Engineer: The target is Lectin-C from Phytolacca americana: APVCGVRASGRVCPDGYCCSQWGYCGTTEEYCGKGCQSQCDYNRCGKEFGGKECHDELCCSQYGWCGNSDGHCGEGCQSQCSYWRCGKDFGGRLCTEDMCCSQYGWCGLTDDHCEDGCQSQCDLPT

The starting design is an antibody Fv: VH: QVQLVQSGAEVKKPGASVKVSCKAFGYTFTNNNIHWVRQAPGQGLEWVGWIKFSDGDTNYAQKFQGRVTMTRDTSISTAYMELSRLRSDDTAVYYCAREAFNYGVFDIWGQGTMVTVSS VL: DIQMTQSPSSVSASVGDRVTIACRASESRSKNYNWYQQRPGKAPQLLIYALRLLQSGVPSRFSGSGSGTDFTLTINSLQPEDFATYYCQQERNGRYTFGGGTKLEIK

Folding the sequences together gives this model.
């Protein structure tokens, strides 16, 4: 049975999730896009959205979209620009939370981030 | 909201195969690795392997090479683990877990699927 | 492959106690040292990642520390909900290893 929206007495989704046209909660385009009943700006951000910061520490693009692609985290990024991306292709940024910067400019903690080709923060803190 | 739901318990005989499913709700898999971890009764956690949901690439623990196959169906946001040539010591709860993107840690776990192998 | 030695295998403690659980990895090459909590009959839950970072929602009485191949989980002022089994974990070359577990029981 529907858990949100008109068929659920106008209930909104927890955690800011989008209510789909069918009355179910989620965060992808099928929930947040056409027919979305409430909280449809889950993936939106930045000055046009009241300075809202993205979920999951995603970058806010200059156009107000949440994501971690080059277009989100590169030039024009409005907020949270160093959580996912890093390194020489992103202005030499260091990852937050002492994460390693992979050779491809991704923040993380796996061997792919912290070993061969790691750009920064590659060792355990002392 | 975001959760992984696994298929129900299985009882199998030695020599058979089992296929366990793990369906994501509340998000669409992207570049996440989906891991399988098992736990024999009264024992610790044992990593079985992972599958990258976007392209189907896999990595299996050496112990399971040749016996485990992990697959996925992106259209229904579901990952599968199949273990063949079952033995009694494969009796365990099998968990699926999502690897947090970029972290190498398992932040969301399925409820577990009990697989019992007995003659 | 990384081998993980976790100790003790069990510990008995009272509410309010300070408890320390240790893990030793056979080699140390990355920051991917993690701790999971598993309550009886439940799936494990992420507790600490990257040696000492708390997962969202984890109380501050939990802390992680370590250097080299040795790392620890400390619980300050033990609470009733903390009686569970704890597992350390490491990743190397895309492969994952758990410690043997430490069962924390009420005294």
């Amino acid at each position: 049975a529907p858990v949100c929206g008109v068929r659920a007495s106008g209930r909104v989704c927890p955690d800011g999730y989008c209510c789909s046209q069918w009355g179910y909660c989620g965060t992808t385009e099928e929930y947040c896009g056409k027919g979305c009943q409430s909280q449809c700006d889950y993936n939106r951000c930045g000055k046009e959205f009241g300075g809202k910061e993205c979920h999951d520490e995603l970058c806010c693009s200059q156009y107000g979209w949440c994501g971690n692609s080059d277009g989100h985290c590169g030039e024009g990024c409005q907020s949270q620009c160093s959580y996912w991306r890093c390194g020489k292709d992103f202005g030499g940024r260091l990852c937050t939370e002492d994460m390693c910067c992979s050779q491809y400019g991704w923040c993380g903690l796996t061997d792919d981030h912290c070993e061969d080709g790691c750009q920064s923060q590659c060792d355990l803190p002392t | 909201q975001v959760q992984l739901v696994q298929s129900g318990a299985e009882v199998k005989k030695p020599g058979a195969s089992v296929k366990v499913s793990c369906k994501a709700f509340g998000y669409t898999f992207t570049n996440n690795n989906i891991h399988w971890v098992r736990q024999a009764p009264g024992q610790g956690l044992e990593w079985v392997g992972w599958i990258k949901f976007s392209d189907g690439d896999t990595n299996y623990a050496q112990k399971f090479q040749g016996r485990v196959t992990m697959t996925r169906d992106t259209s229904i946001s579901t990952a599968y683990m199949e273990l063949s040539r079952l033995r009694s010591d494969d009796t365990a709860v099998y968990y699926c877990a999502r690897e947090a993107f970029n972290y190498g840690v398992f932040d969301i776990w399925g409820q577990g699927t009990m697989v019992t192998v007995s003659s | 492959d990384i081998q993980m030695t976790q100790s003790p295998s069990s510990v008995s403690a009272s509410v309010g106690d300070r408890v320390t659980i240790a893990c030793r990895a056979s080699e140390s090459r990355s920051k991917n040292y993690n701790w999971y909590q598993q309550r009886p009959g439940k799936a494990p839950q992420l507790l600490i990642y990257a040696l000492r970072l708390l997962q969202s929602g984890v109380p501050s009485r939990f802390s992680g520390s370590g250097s080299g191949t040795d790392f620890t989980l400390t619980i300050n002022s033990l609470q009733p909900e903390d009686f569970a089994t704890y597992y350390c974990q490491q990743e190397r070359n895309g492969r994952y290893t758990f410690g043997g577990g430490t069962k924390l029981e009420i005294k």

How does it sit on the target?

Analyst: It has no reliable placement. All structures and outcomes here are computed predictions, untested by experiment. HC and LC mark the binder's heavy and light chains, and residues without either label are the target's. Numbering is sequential along each chain.

Engineer: What happens with HC F101L and N102M in CDR-H3, plus LC S30E in CDR-L1 and Y49V in the framework?

Analyst: The old residues have no dependable contacts. The calculation rates this variant just as poorly as the start, which stays. The binder still finds no definite site.

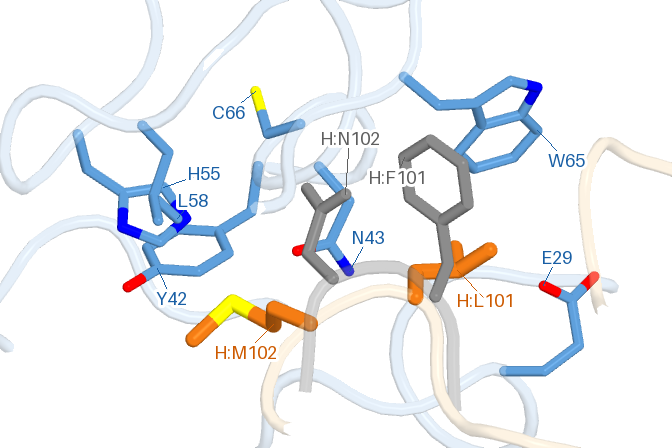
HC N102M and F101L are shown near target Tyr42, His55 and Trp65, with old side chains gray, new ones orange and target residues blue. In every panel, a dashed line is a polar contact in that particular model; only those that persist from model to model count as bonds in the text.

Engineer: And LC L53K alone, in CDR-L2?

Analyst: The leucine has no identifiable partner. This swap is favored by the calculation and is carried forward. The binder now settles, with LC Lys53 forming a salt bridge to Asp98 and a hydrogen bond to the Glu97 backbone. A positive charge probably suits this acidic patch in a way leucine cannot.

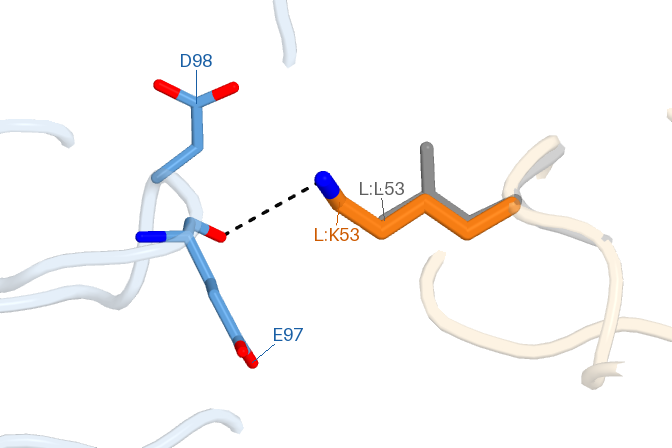
LC L53K is shown with target Glu97 and Asp98.

Engineer: What about LC K53F?

Analyst: That replaces the lysine touching Glu97 and Asp98. The calculation disfavors it, so the lysine stays. The placement turns uncertain again, plausibly because an aromatic ring cannot supply the charge pair or side-chain hydrogen bond.

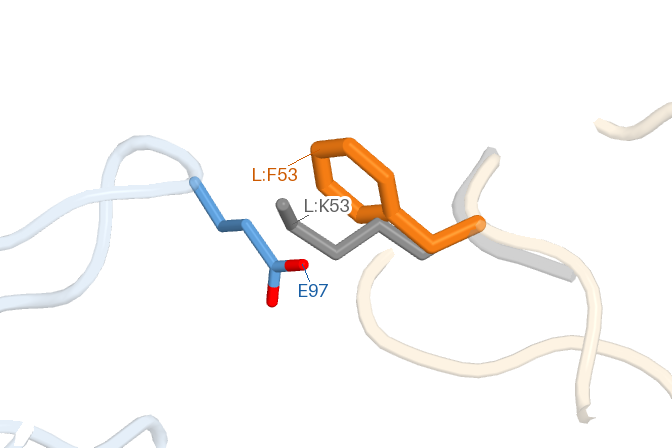
LC K53F appears beside target Glu97.

Engineer: How does HC N102H fare with LC R52H?

Analyst: HC Asn102 hydrogen-bonds to the Cys107 and Leu109 backbones and rests against His113. LC Arg52 bonds to the Pro125 backbone. The result is about level with the best design so far, and neither swap is kept. In a shifted pose, HC His102 preserves both bonds and meets Tyr83, Trp84 and Met99. LC His52 has no lasting contact and LC Lys53 loses Asp98, so gains and losses may cancel.

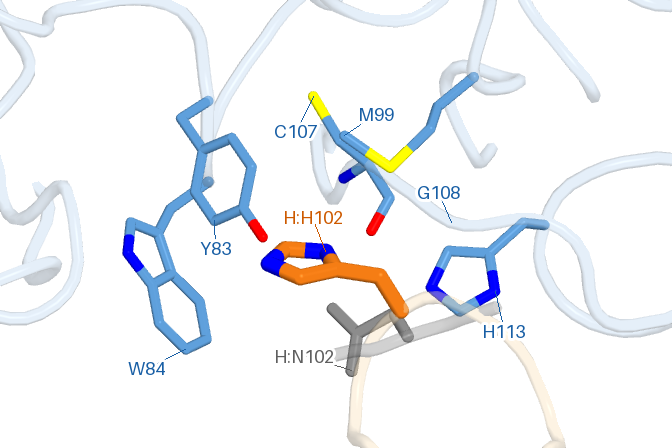
HC N102H is drawn among target Tyr83, Trp84, Met99 and Cys107.

Engineer: Suppose HC N102H comes with LC G94K, in CDR-L3.

Analyst: The asparagine has those same contacts, while the glycine touches nothing consistently. The calculation has no real preference, so the pair is set aside. HC His102 again keeps the backbone bonds and adds packing, and LC Lys94 forms a salt bridge with Asp112. LC Lys31 loses Cys114, but the contacts don't clearly explain the tie.

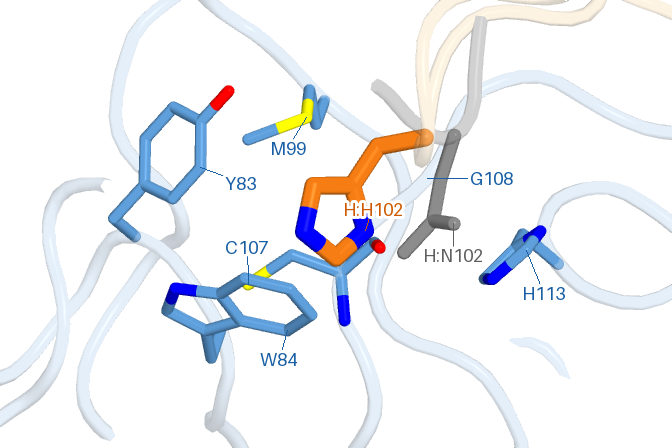
HC N102H is shown with target Trp84, Cys107, Gly108 and His113.

Engineer: What do HC G26R and LC K31H do?

Analyst: HC Gly26 only grazes Asp15. LC Lys31, in CDR-L1, lies against Cys114, bonds to the Cys122 backbone and pairs with Asp123. The variant is disfavored and dropped. No dependable pose remains, perhaps because the shorter, mostly neutral histidine cannot replace lysine, though the arginine could also contribute.

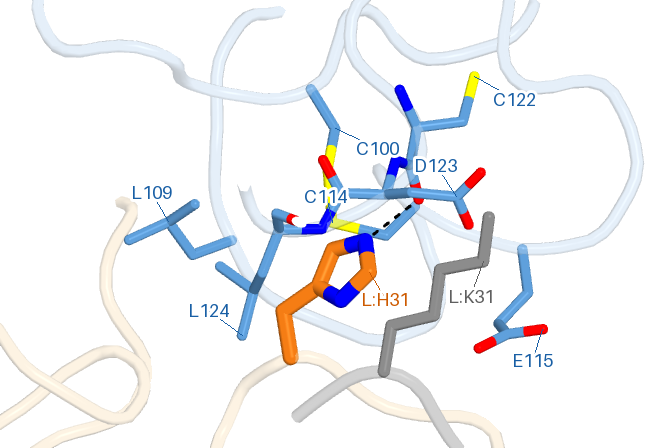
LC K31H appears with target Cys114, Cys122 and Asp123.

Engineer: And HC F101M and N102W with LC K31M and R52L?

Analyst: HC Phe101 nestles against Tyr83, Trp84 and Met99. The other three make the backbone bonds already described, and LC Lys31 also has its salt bridge. The calculation strongly disfavors this set, and it is discarded. The binder loses its defined position, possibly because three polar anchors become largely hydrophobic at once.

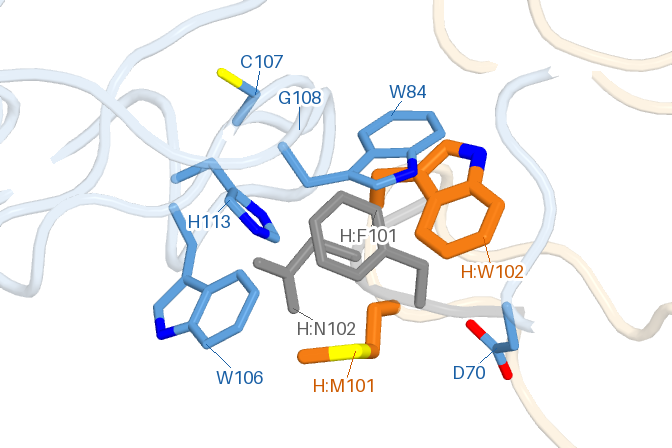
HC N102W and F101M are drawn near target Trp84, Trp106 and His113.

Engineer: What about HC N31Y, E99T and G104T with LC A50W?

Analyst: HC Asn31 leans on Trp84, HC Glu99 and Gly104 brush Thr110, and LC Ala50 skims Leu109 and Leu124. This variant is heavily disfavored and is not kept. Its placement is unreliable. Three swaps add bulk close to the target, so crowding is a plausible cause.

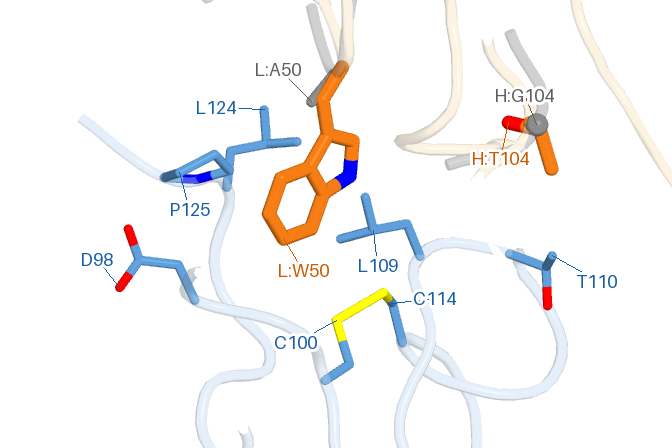
LC A50W and HC G104T are shown with target Leu109, Thr110 and Leu124.

Engineer: How about LC N32W by itself?

Analyst: This CDR-L1 asparagine hydrogen-bonds to the Leu109 backbone. The calculation disfavors the swap, so asparagine remains. No clear pose emerges, suggesting that a small amide fits against that backbone where a bulky indole cannot.

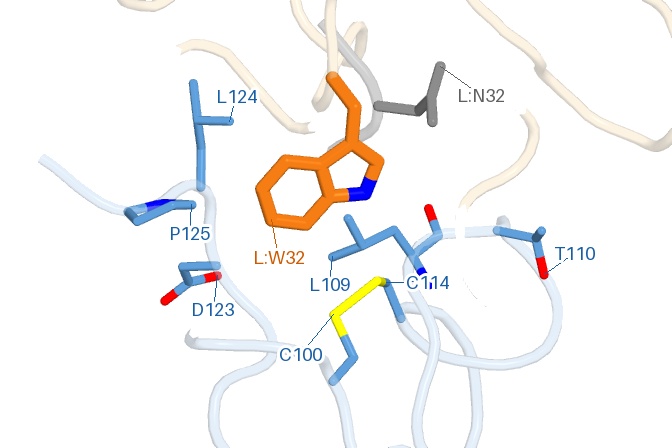
LC N32W appears among target Leu109, Thr110 and Leu124.

Engineer: What comes of HC T28N and Y103F with LC Y49M and K53H?

Analyst: HC Thr28 bonds to Tyr17. HC Tyr103 bonds to Glu97 and contacts Met99 and Leu109. LC Tyr49 also touches Leu109, and LC Lys53 holds the acidic patch. The combination is disfavored and left behind. The pose becomes uncertain. Losing both the hydroxyl and the positive charge near Glu97 may matter, but no swap is isolated.

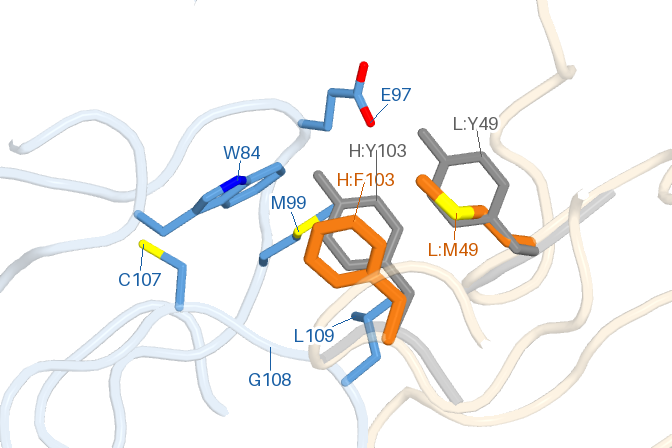
HC Y103F and LC Y49M are drawn with target Glu97, Met99 and Leu109.

Engineer: And HC A100D and N102H with LC N93K and G94K?

Analyst: HC Ala100 and LC Gly94 lack stable partners, LC Asn93 grazes Asp111, and HC Asn102 bonds to Cys107 and Leu109. The calculation strongly favors this variant, making it the best design so far.

The pose shifts. HC His102 keeps the backbone bonds and lies against Trp84 and Trp106, while HC Phe101 leaves Trp84 for Trp106 and His113. LC Lys93 bonds through its backbone to Asp111, and LC Lys94 pairs with Asp112. Since HC N102H with LC G94K makes little difference, one or both added swaps seem necessary, although HC Asp100 has no steady contact. Extra positive charge near the target's aspartates may help.

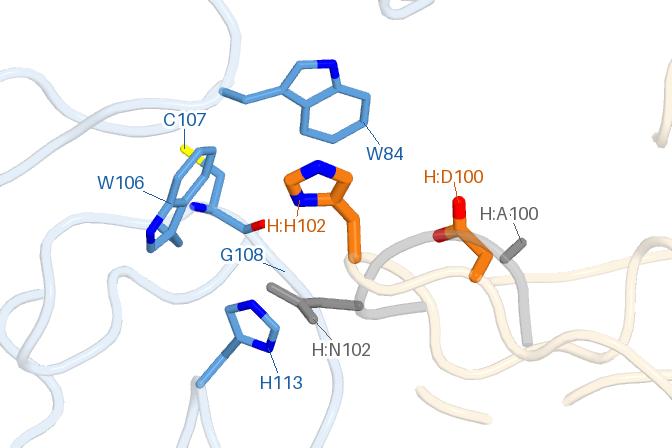
HC N102H and A100D are shown with target Trp84, Trp106 and Cys107.

Engineer: From there, what about HC S54G and V105A?

Analyst: These residues, in CDR-H2 and CDR-H3, make no persistent target contact. The pair is slightly favored and carried forward. Neither replacement engages the target, so the effect is probably indirect. HC Lys52 gains a salt bridge to Asp112 and LC Lys31 a bond to the Asp98 backbone, while HC Tyr103 trades packing against Met99 for Glu97.

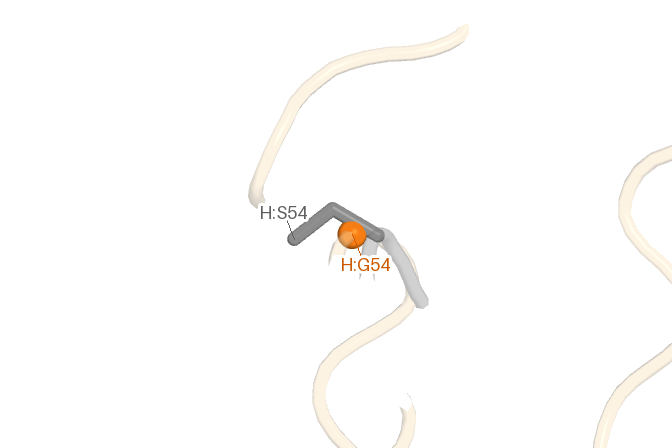
HC S54G is shown with no target residue close enough to draw.

Engineer: How do LC K53F and E91H fare together?

Analyst: LC Lys53 now pairs with Glu97. LC Glu91 contacts Thr110 and bonds to the Asp111 backbone, despite the nearby like charge. The calculation disfavors the variant, so both residues stay. LC Phe53 only brushes Glu97, and LC His91 hardly reaches Leu109. Any relief of repulsion seems outweighed by lost polar contacts, though LC K53F, already disfavored alone, could account for the decline.

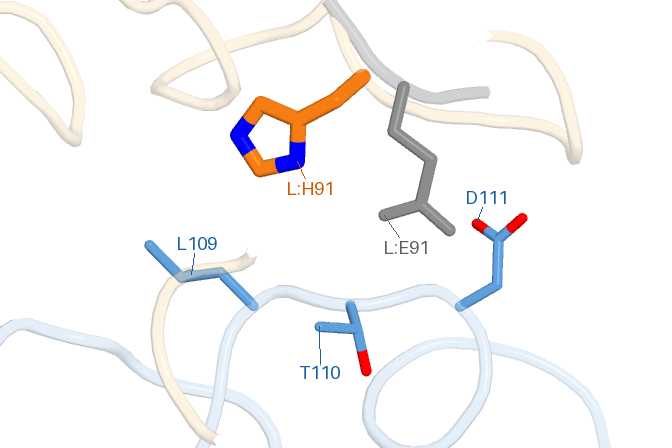
LC E91H appears with target Leu109, Thr110 and Asp111.

Engineer: And HC H102L with LC R29M, S30F and K94Y?

Analyst: HC His102 has its tryptophan contacts and backbone bonds. LC Arg29 rests on Leu124, which LC Ser30 grazes, and LC Lys94 engages Asp111 and Asp112. This set is sharply disfavored and is not adopted. No trustworthy pose remains, perhaps because the histidine ring and a salt bridge disappear together.

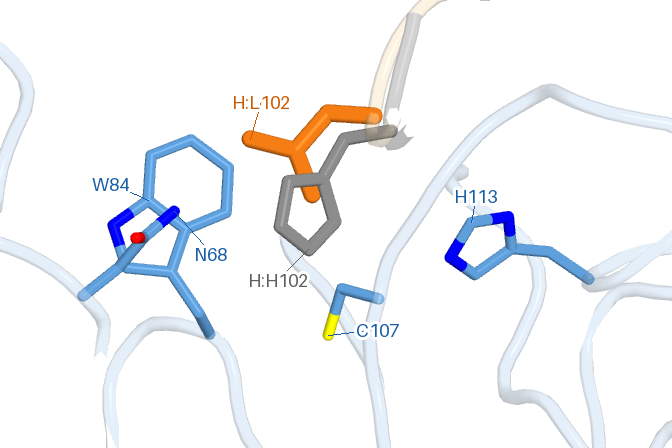
HC H102L is drawn near target Asn68, Trp84, Cys107 and His113.

Engineer: Which design comes out best overall?

Analyst: It carries HC S54G, A100D, N102H and V105A with LC L53K, N93K and G94K. It is strongly favored over the start and has a confidently predicted interface. Its sequence is: VH: QVQLVQSGAEVKKPGASVKVSCKAFGYTFTNNNIHWVRQAPGQGLEWVGWIKFGDGDTNYAQKFQGRVTMTRDTSISTAYMELSRLRSDDTAVYYCAREDFHYGAFDIWGQGTMVTVSS VL: DIQMTQSPSSVSASVGDRVTIACRASESRSKNYNWYQQRPGKAPQLLIYALRKLQSGVPSRFSGSGSGTDFTLTINSLQPEDFATYYCQQERKKRYTFGGGTKLEIK

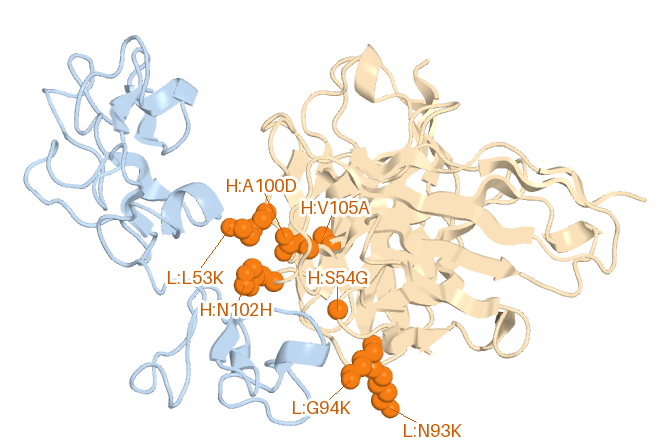
The final complex shows the target in pale blue and the binder in pale orange, with side chains changed from the start as orange spheres.

Engineer: What does this target want from a binder?

Analyst: The predictions favor lysines facing two acidic patches: LC Lys53 and Lys31 at Glu97 and Asp98, and LC Lys94 and HC Lys52 at Asp112, with LC Glu91 and Lys93 hydrogen-bonding to Asp111. They also favor an aromatic CDR-H3, where HC Phe101, His102 and Tyr103 cover Trp84, Trp106, Leu109 and His113. At HC position 102, histidine or asparagine can bond to the target's backbone.

They disfavor phenylalanine at LC 53 and tryptophan at LC 32. Less directly, the combined swaps argue against replacing polar anchors with hydrophobic side chains or enlarging small residues beside Leu109 and Thr110.